# Tuning an antibody Fv against a bacterial carrier domain

The target is a carrier domain-containing protein from Gammaproteobacteria.

Target sequence: MENVIRSYLNDLLEMDTETLQDDNNLIEYGLNSLALMFILEKLSARTKKKLNYADFVNNPTIKDWVNIIARAQQM

Starting Fv, with VH and VL each numbered sequentially: VH: QVKLVESGGGVVQPGRSLRLSCEASGFTFSNYFLHWVRQAPGKGLEWVAVILDDVTIKYYADSVKGRFTISRDNSKNTVFMQMDSLRAEDTAVYYCHRNSLKTPQEFQYWGQGTLVTVSS VL: DIQMTQSPSTLSASVGDRVTITCRASQSVKNNAAWYQQKAGKAPKLLIYKASKLQSGVPSRFSGSGSETDFTLTISSLQPDDVATYYCQQYLFLPPTFGQGTKVEIK

Here is the predicted structure of the unmutated complex.
Amino acid sequence: MENVIRSYLNDLLEMDTETLQDDNNLIEYGLNSLALMFILEKLSARTKKKLNYADFVNNPTIKDWVNIIARAQQM
Amino acid sequence: QVKLVESGGGVVQPGRSLRLSCEASGFTFSNYFLHWVRQAPGKGLEWVAVILDDVTIKYYADSVKGRFTISRDNSKNTVFMQMDSLRAEDTAVYYCHRNSLKTPQEFQYWGQGTLVTVSS
Amino acid sequence: DIQMTQSPSTLSASVGDRVTITCRASQSVKNNAAWYQQKAGKAPKLLIYKASKLQSGVPSRFSGSGSETDFTLTISSLQPDDVATYYCQQYLFLPPTFGQGTKVEIK
């Protein structure tokens, strides 16, 4: 899952996402509402789970997104 | 030499439809997200809709959802907004604008706007 | 929706004065705030993005500061060309939302 998230971010951020730590605040690296809309549509399609925008924007790290997705998949 | 030109505004009765167009030049149109933002006379700015570079990815303000449809034709460098079931509160100047795929938070260029008046 | 509350609604100042406009978000938007200038009958013009980044071609007398919920636009020395309405905007949350505007006038 982490590598999938990094792949999507690499299309949208002005940096090589291989250099991001999983606890870096993505908003400081250019994440915004439009990029997040795009990523959530992709992640929802891939996981077949409805993912909550507020959960992602309020926890804007790769580590937290991986955990949010893992919990959604257990339900 | 970026240029955005809106058209299709006019005076219509409530319940009628209009189609707005925004024709773009001076940039690689397919690389940009296109937005509509409106401003009621004497009022502030309200975001309305966005269409991403993928013509299937769209988002709408709750106030227009189900009534307005954003679309784009990259071969014509044009973004559209079909406005159905128009209401008096839709009266506004409608601006199109773009932002970058890499920095989509920046609203760098705006058109001059087209006026839509919905009244009896 | 995130509310952006601007203060003051109207500001009257003399040429050369330092002008400060504030904007408060109803919850943290980090640094995802922008400022626009709109002159009568014209489209908005971007001045500041990412809270403090000056857009290309904007005079250096304009500056932005703040983060989280509290943002400030400053005009260090007001010029006649700066008569306009100014809007803040957050773009972290959907929908992107604007402040109600601040009209700046010359005394």
């Amino acid at each position: 899952m982490e590598n999938v998230i990094r792949s999507y971010l690499n299309d949208l951020l002005e940096m090589d996402t291989e250099t991001l730590q999983d606890d870096n605040n993505l908003i400081e690296y250019g994440l915004n509402s439009l990029a997040l809309m795009f990523i959530l549509e992709k992640l929802s399609a891939r996981t077949k789970k409805k993912l909550n925008y507020a959960d992602f924007v309020n926890n804007p790290t790769i580590k937290d997104w991986v955990n949010i997705i893992a919990r959604a998949q257990q339900m | 030499q970026v240029k955005l030109v809106e058209s299709g505004g006019g005076v219509v009765q409530p319940g009628r439809s209009l189609r707005l167009s925004c024709e773009a030049s001076g940039f690689t149109f397919s690389n940009y997200f296109l937005h509509w933002v409106r401003q009621a006379p004497g009022k502030g700015l309200e975001w309305v809709a966005v269409i991403l570079d993928d013509v299937t990815i769209k988002y709408y303000a709750d106030s227009v959802k189900g009534r307005f449809t954003i679309s784009r034709d990259n071969s014509k460098n044009t973004v559209f907004m079909q406005m159905d079931s128009l209401r008096a509160e839709d009266t506004a100047v409608y601006y199109c604008h773009r932002n970058s795929l890499k920095t989509p938070q920046e609203f760098q260029y705006w058109g001059q706007g087209t006026l839509v008046t919905v009244s009896s | 929706d995130i509310q952006m509350t601007q203060s003051p609604s109207t500001l009257s100042a003399s040429v050369g004065d330092r002008v400060t406009i504030t904007c408060r978000a109803s919850q943290s938007v980090k640094n995802n705030a922008a400022w626009y200038q709109q002159k009568a009958g014209k489209a908005p013009k971007l001045l500041i993005y990412k809270a403090s980044k000056l857009q290309s071609g904007v005079p250096s007398r304009f500056s932005g500061s703040g983060s989280e919920t509290d943002f400030t636009l400053t005009i260090s020395s007001l010029q006649p060309d700066d008569v306009a309405t100014y809007y803040c905007q957050q773009y972290l949350f959907l929908p992107p939302t604007f402040g109600q505007g601040t009209k700046v006038e010359i005394k």

All structures and binding effects here come from computation rather than measurement.

## 1. VH L101I

L101I, in CDR-H3, leaves predicted binding about where it was. Neither the starting Fv nor this candidate settles into a reliable pose on the target, so there are no contacts to compare. The starting design remains the current lead.

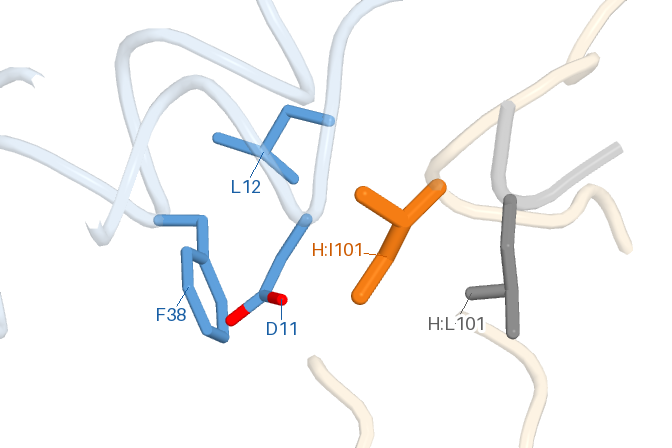
VH L101I near target Asp11, Leu12 and Phe38, with the old side chain in gray, the new one in orange and target residues in blue. These views use one predicted model apiece and draw its polar contacts as dashes; the text counts only contacts that most of the models share.

## 2. VH T103I

The predicted effect of T103I, also in CDR-H3, is neutral. Trading a hydroxyl for more hydrocarbon leaves the placement of the Fv uncertain, and the change is not kept.

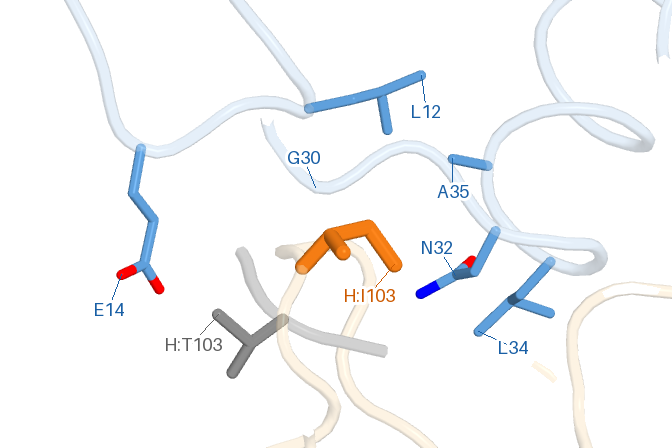
VH T103I with nearby target residues, including Leu12, Asn32 and Leu34.

## 3. VH D53L

With D53L in CDR-H2, the Fv is predicted to bind more tightly. A well-defined pose now appears, in which VH Leu53 rests against target Glu41 and hydrogen-bonds to it through the backbone.

An aspartate here would put negative charge beside a negative glutamate, so removing it plausibly lets the loop approach. That is an inference, since the earlier pose is too uncertain to show any repulsion. This candidate becomes the current lead.

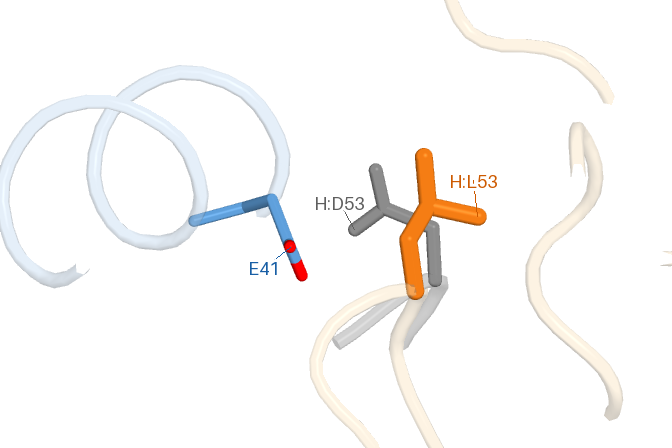
VH D53L beside target Glu41, with the old binder superimposed on the new pose.

## 4. VL L92Y

L92Y, in CDR-L3, has a strongly negative predicted effect. In the current lead, VL Leu92 lies against target Ile27 and Asn32, and its backbone hydrogen-bonds to the backbone of target Ser33. With tyrosine, the model no longer finds a dependable pose. The larger, rigid ring may not fit where the two backbones come so close. Leucine stays.

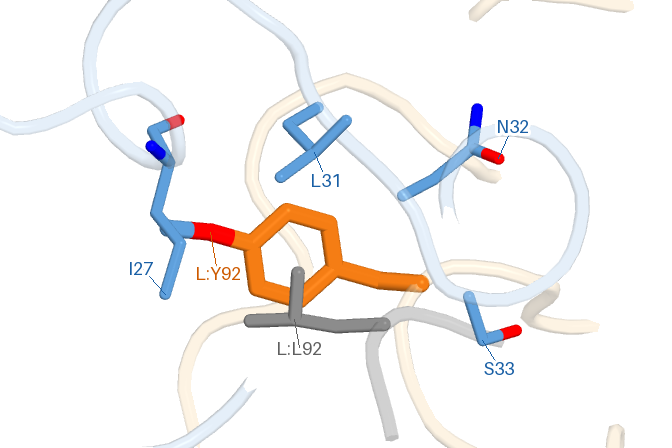
VL L92Y with target Ile27, Leu31, Asn32 and Ser33.

## 5. VH L101P

The candidate carrying L101P is predicted to bind more tightly. VH Pro101 touches target Phe38, as leucine did, while the backbone hydrogen bond between VL Leu92 and target Ser33 drops out.

These contacts do not explain the gain. Proline restricts the backbone and stacks well on aromatic rings, so it may hold CDR-H3 in a shape that suits Phe38. The current lead is now VH D53L/L101P.

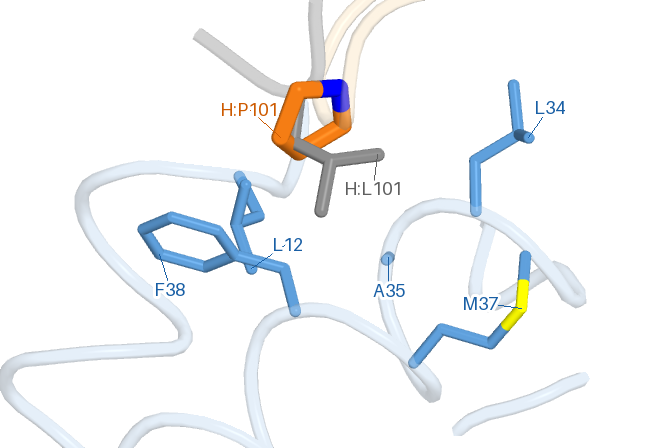
VH L101P with target Leu12, Leu34, Met37 and Phe38.

## 6. VH F33Q

For F33Q, in CDR-H1, the predicted effect is negative. VH Phe33 covers a hydrophobic patch on a target helix, made of Leu34, Met37 and Phe38. Glutamine still reaches Met37 and adds a hydrogen bond to the Leu34 backbone, but gives up the packing on Leu34 and Phe38. The polar bond apparently cannot repay the lost nonpolar contact, and Phe33 is retained.

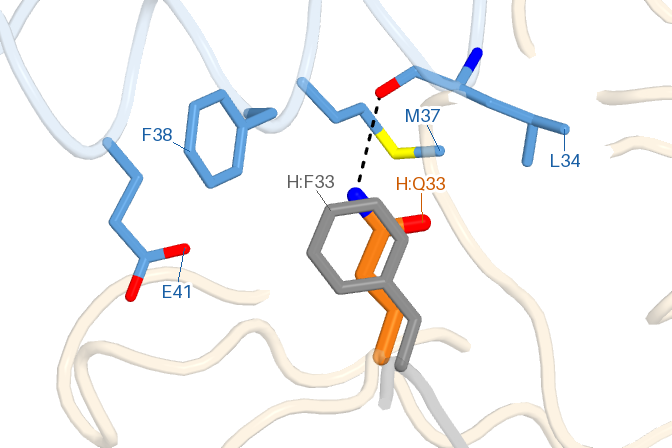
VH F33Q with target Leu34, Met37, Phe38 and Glu41.

## 7. VL L94I

L94I, in CDR-L3, is predicted to make the Fv bind more weakly. Leucine and isoleucine both sit against target Met37 and Tyr53, so the contacts offer no clear cause. Isoleucine branches closer to the backbone and may fit this spot less comfortably. The change is dropped.

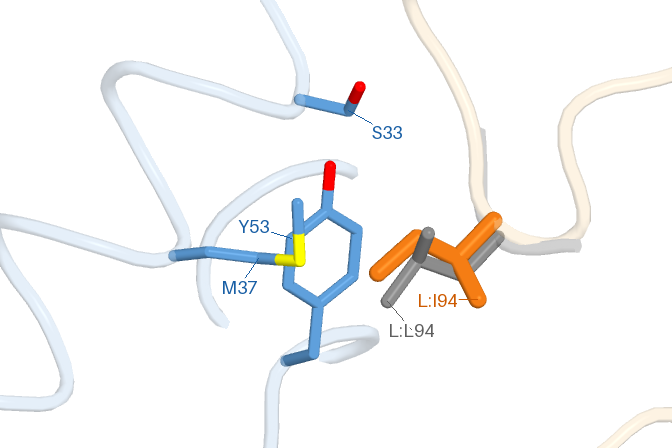
VL L94I with target Ser33, Met37 and Tyr53.

## 8. VH L52K

Changing CDR-H2 with L52K gives a candidate predicted to bind far more weakly. VH Leu52 lies against target Met37 and Glu41. Lysine might seem a natural partner for that glutamate, but it forms no salt bridge and ends up against target Phe38.

The interface shifts around it. VH Leu53 and Asp54 lose their backbone hydrogen bonds to Glu41, and VH Phe33 leaves Phe38. New packing by VH Val50 and Ile57 does not make up for this. A long, charged side chain seems to disturb the loop's hold on Glu41, and the current lead stands.

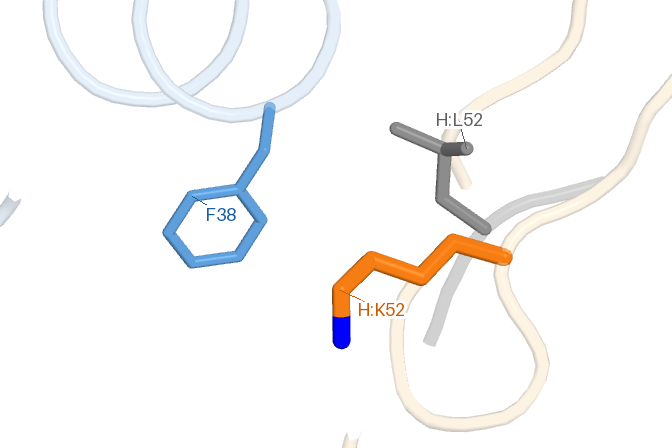
VH L52K beside target Phe38, with the old binder superimposed on the new pose.

## 9. VH L52T

The predicted effect of L52T is strongly positive. VH Thr52 keeps the contact that leucine made with target Met37 and adds a hydrogen bond to target Glu41. Nearby, VH Thr56 now bonds to Glu41 through both backbone and side chain, and VH Val50 reaches Met37. Some packing by VH Ile57, VH Tyr59 and VL Tyr91 is lost.

Threonine offers a methyl group suited to methionine and a hydroxyl suited to glutamate. Being shorter than leucine or lysine, it probably also lets the loop close around the carboxylate. VH L52T/D53L/L101P becomes the current lead.

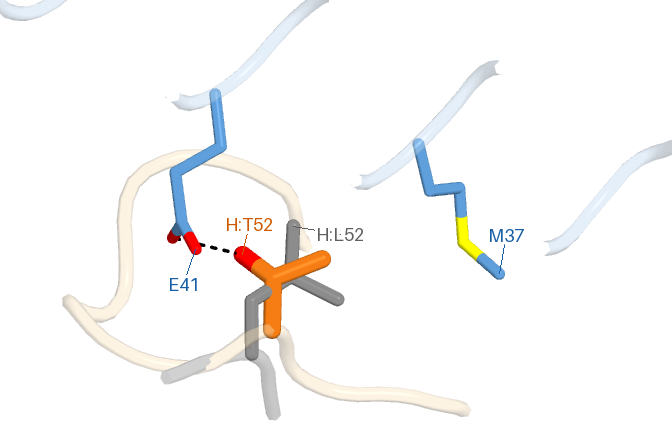
VH L52T with target Met37 and Glu41.

## 10. VH I57L

I57L, further along CDR-H2, makes little difference to predicted binding. VH Ile57 touches target Met37 and Leu40, whereas leucine touches Leu40 and Glu41. VH Tyr59 meanwhile moves onto target Met37 and Tyr53, which may offset the lost contact. Isoleucine is kept.

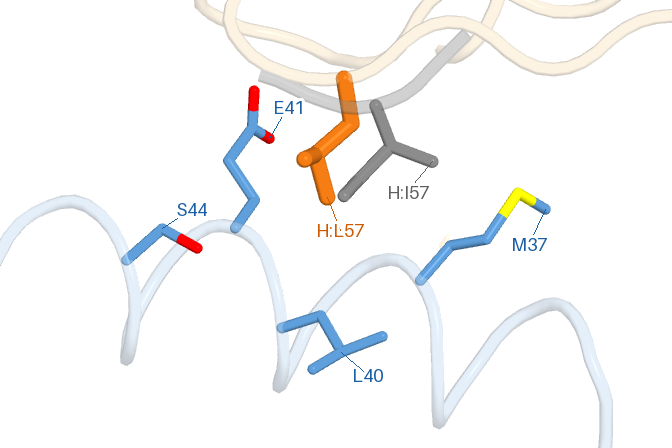
VH I57L with target Met37, Leu40, Glu41 and Ser44.

## 11. VH N31D

Predicted binding is essentially unchanged by N31D in CDR-H1. Neither residue makes lasting contact with the target, so the added charge probably has little to attract or repel. The change is not carried forward.

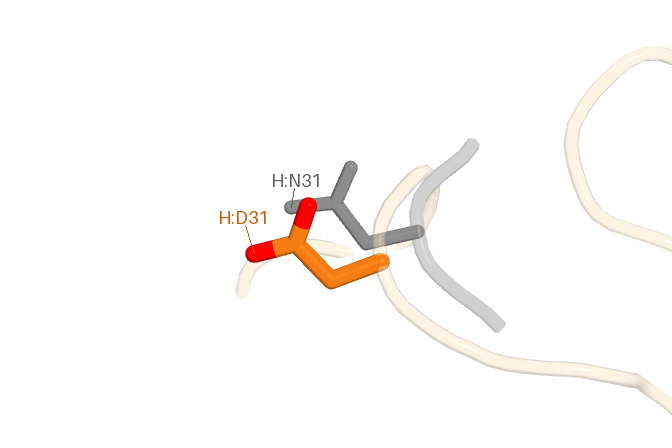
VH N31D, with no target residue close enough to draw.

## 12. VL F93Y

F93Y, in CDR-L3, has a neutral predicted effect. Both rings lie against target Ile27 and Val57, and the added hydroxyl finds no hydrogen-bond partner on the target. The shared ring seems to do the work, and the current lead keeps Phe93.

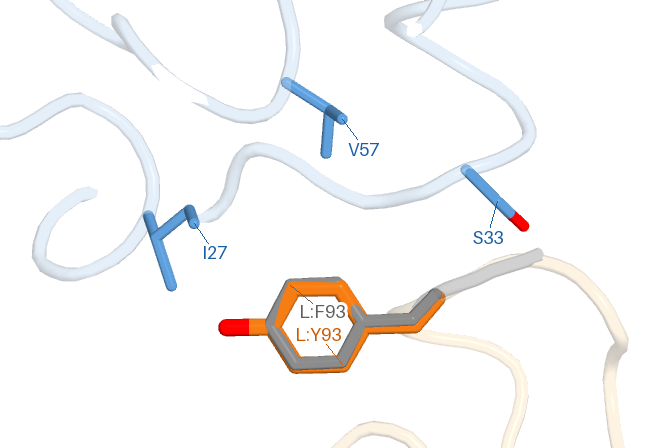
VL F93Y with target Ile27, Ser33 and Val57.

## 13. VH P101V

With P101V, the Fv is predicted to bind much more weakly. Valine still contacts target Phe38, but VH Lys102 comes away from target Leu12 and VH Thr56 loses its side-chain hydrogen bond to target Glu41. VL Tyr91 regains contact with target Asn32.

Leucine, valine and proline all reach Phe38, yet proline fares better than either alternative. This supports the idea that its advantage lies in shaping the loop. Pro101 stays.

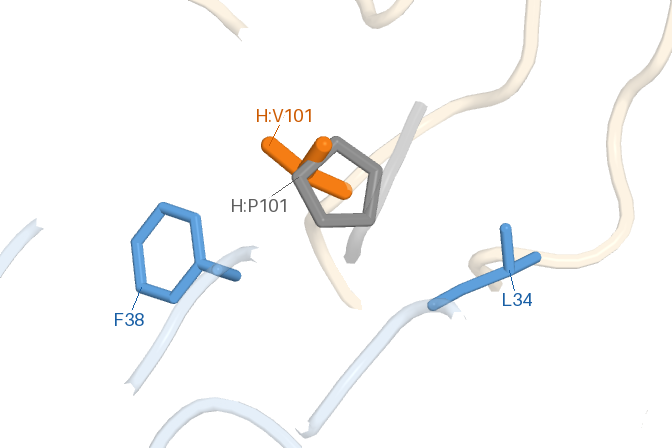
VH P101V with target Leu34 and Phe38.

## 14. VH F33Q

Tried again, now with VH Thr52 in place, F33Q has a strongly negative predicted effect. Glutamine again hydrogen-bonds to the backbone of target Leu34, but this time packs against none of Leu34, Met37 and Phe38. VL Phe93 also slips off target Ile27.

Fresh contacts from VH Ile57, Tyr59 and Pro101 do not compensate. In both backgrounds, the patch appears to need a broad nonpolar partner, so Phe33 remains.

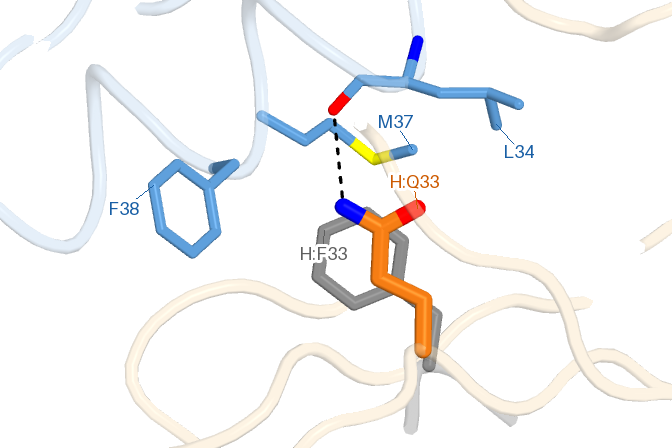
VH F33Q with target Leu34, Met37 and Phe38.

## 15. VH T103G

T103G leaves the prediction roughly level. VH Thr103 has no persistent target contact, and glycine only grazes target Leu34. VH Asn99 loses its contact with Leu34 and VH Lys102 its contact with target Leu12, suggesting that neither is essential. The current lead is unchanged.

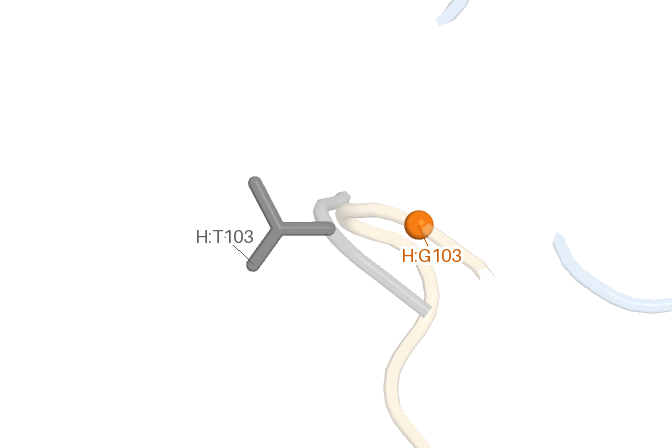
VH T103G, with no target residue near enough to be shown.

## 16. VL L94Y

The L94Y candidate is predicted to bind far more weakly. Like leucine, VL Tyr94 touches target Ser33, Met37 and Tyr53, and it adds a backbone hydrogen bond to target Tyr53. However, VH Val50 and Thr52 both lose Met37, while VH Ile57 and Tyr59 pick up other contacts.

The bulky ring may disrupt how VH and VL share Met37. Together with L94I, this suggests a site sensitive to side-chain shape. Leu94 is retained.

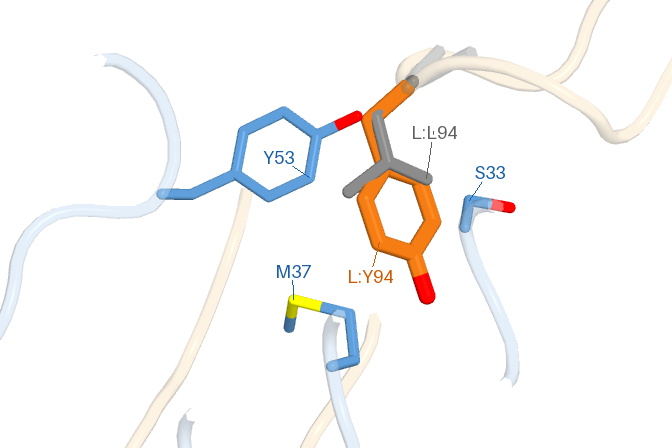
VL L94Y with target Ser33, Met37 and Tyr53.

## The final design

The best design is VH L52T/D53L/L101P with VL unchanged. It has a confidently modelled interface and is predicted to bind far more tightly than the starting Fv.

Final sequence: VH: QVKLVESGGGVVQPGRSLRLSCEASGFTFSNYFLHWVRQAPGKGLEWVAVITLDVTIKYYADSVKGRFTISRDNSKNTVFMQMDSLRAEDTAVYYCHRNSPKTPQEFQYWGQGTLVTVSS VL: DIQMTQSPSTLSASVGDRVTITCRASQSVKNNAAWYQQKAGKAPKLLIYKASKLQSGVPSRFSGSGSETDFTLTISSLQPDDVATYYCQQYLFLPPTFGQGTKVEIK

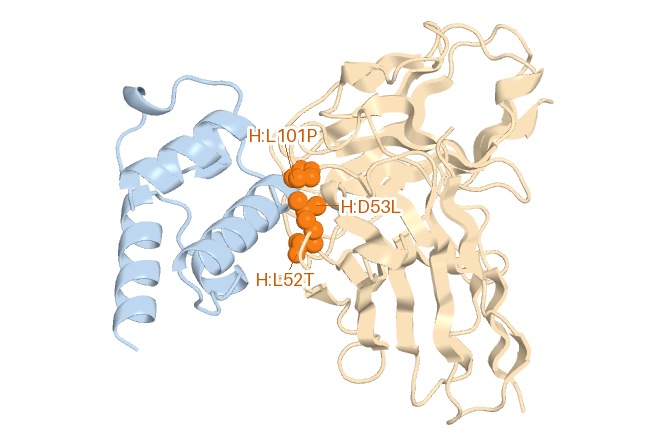
The final complex, with the target in pale blue, the binder in pale orange and the side chains that differ from the start as orange spheres.

## What this target wants

The predictions favor nonpolar cover for target Leu34, Met37 and Phe38. Aromatic VH Phe33 spans this patch, VH Pro101 meets Phe38, and VH Val50, Thr52 and Ile57 gather around Met37 with VL Leu94.

At target Glu41, they favor neutral hydrogen-bond donors: the CDR-H2 backbone from VH Leu53 to Thr56, plus the hydroxyls of Thr52 and Thr56. VH position 52 does best with a short, hydroxyl-bearing side chain, and position 53 does better with leucine than aspartate. VH Asp54 still places a like charge near Glu41, but no replacement was tried.

On the VL side, the predictions favor leucine at 92 and 94 and accept either phenylalanine or tyrosine at 93, against target Ile27 and Val57. The final model also has the backbones of VL Tyr91 and Leu92 bonded to target Ser33, and VL Lys30 in a salt bridge with target Glu28, a pairing no candidate tested.

They disfavor glutamine at VH 33, lysine at VH 52, replacing VH Pro101 with an aliphatic residue, tyrosine at VL 92 or 94, and isoleucine at VL 94. The changes tried at VH 31, 57 and 103 matter little. Across these candidates, a new hydrogen bond accompanies tighter predicted binding only when the packing around Met37 and Phe38 is not sacrificed for it.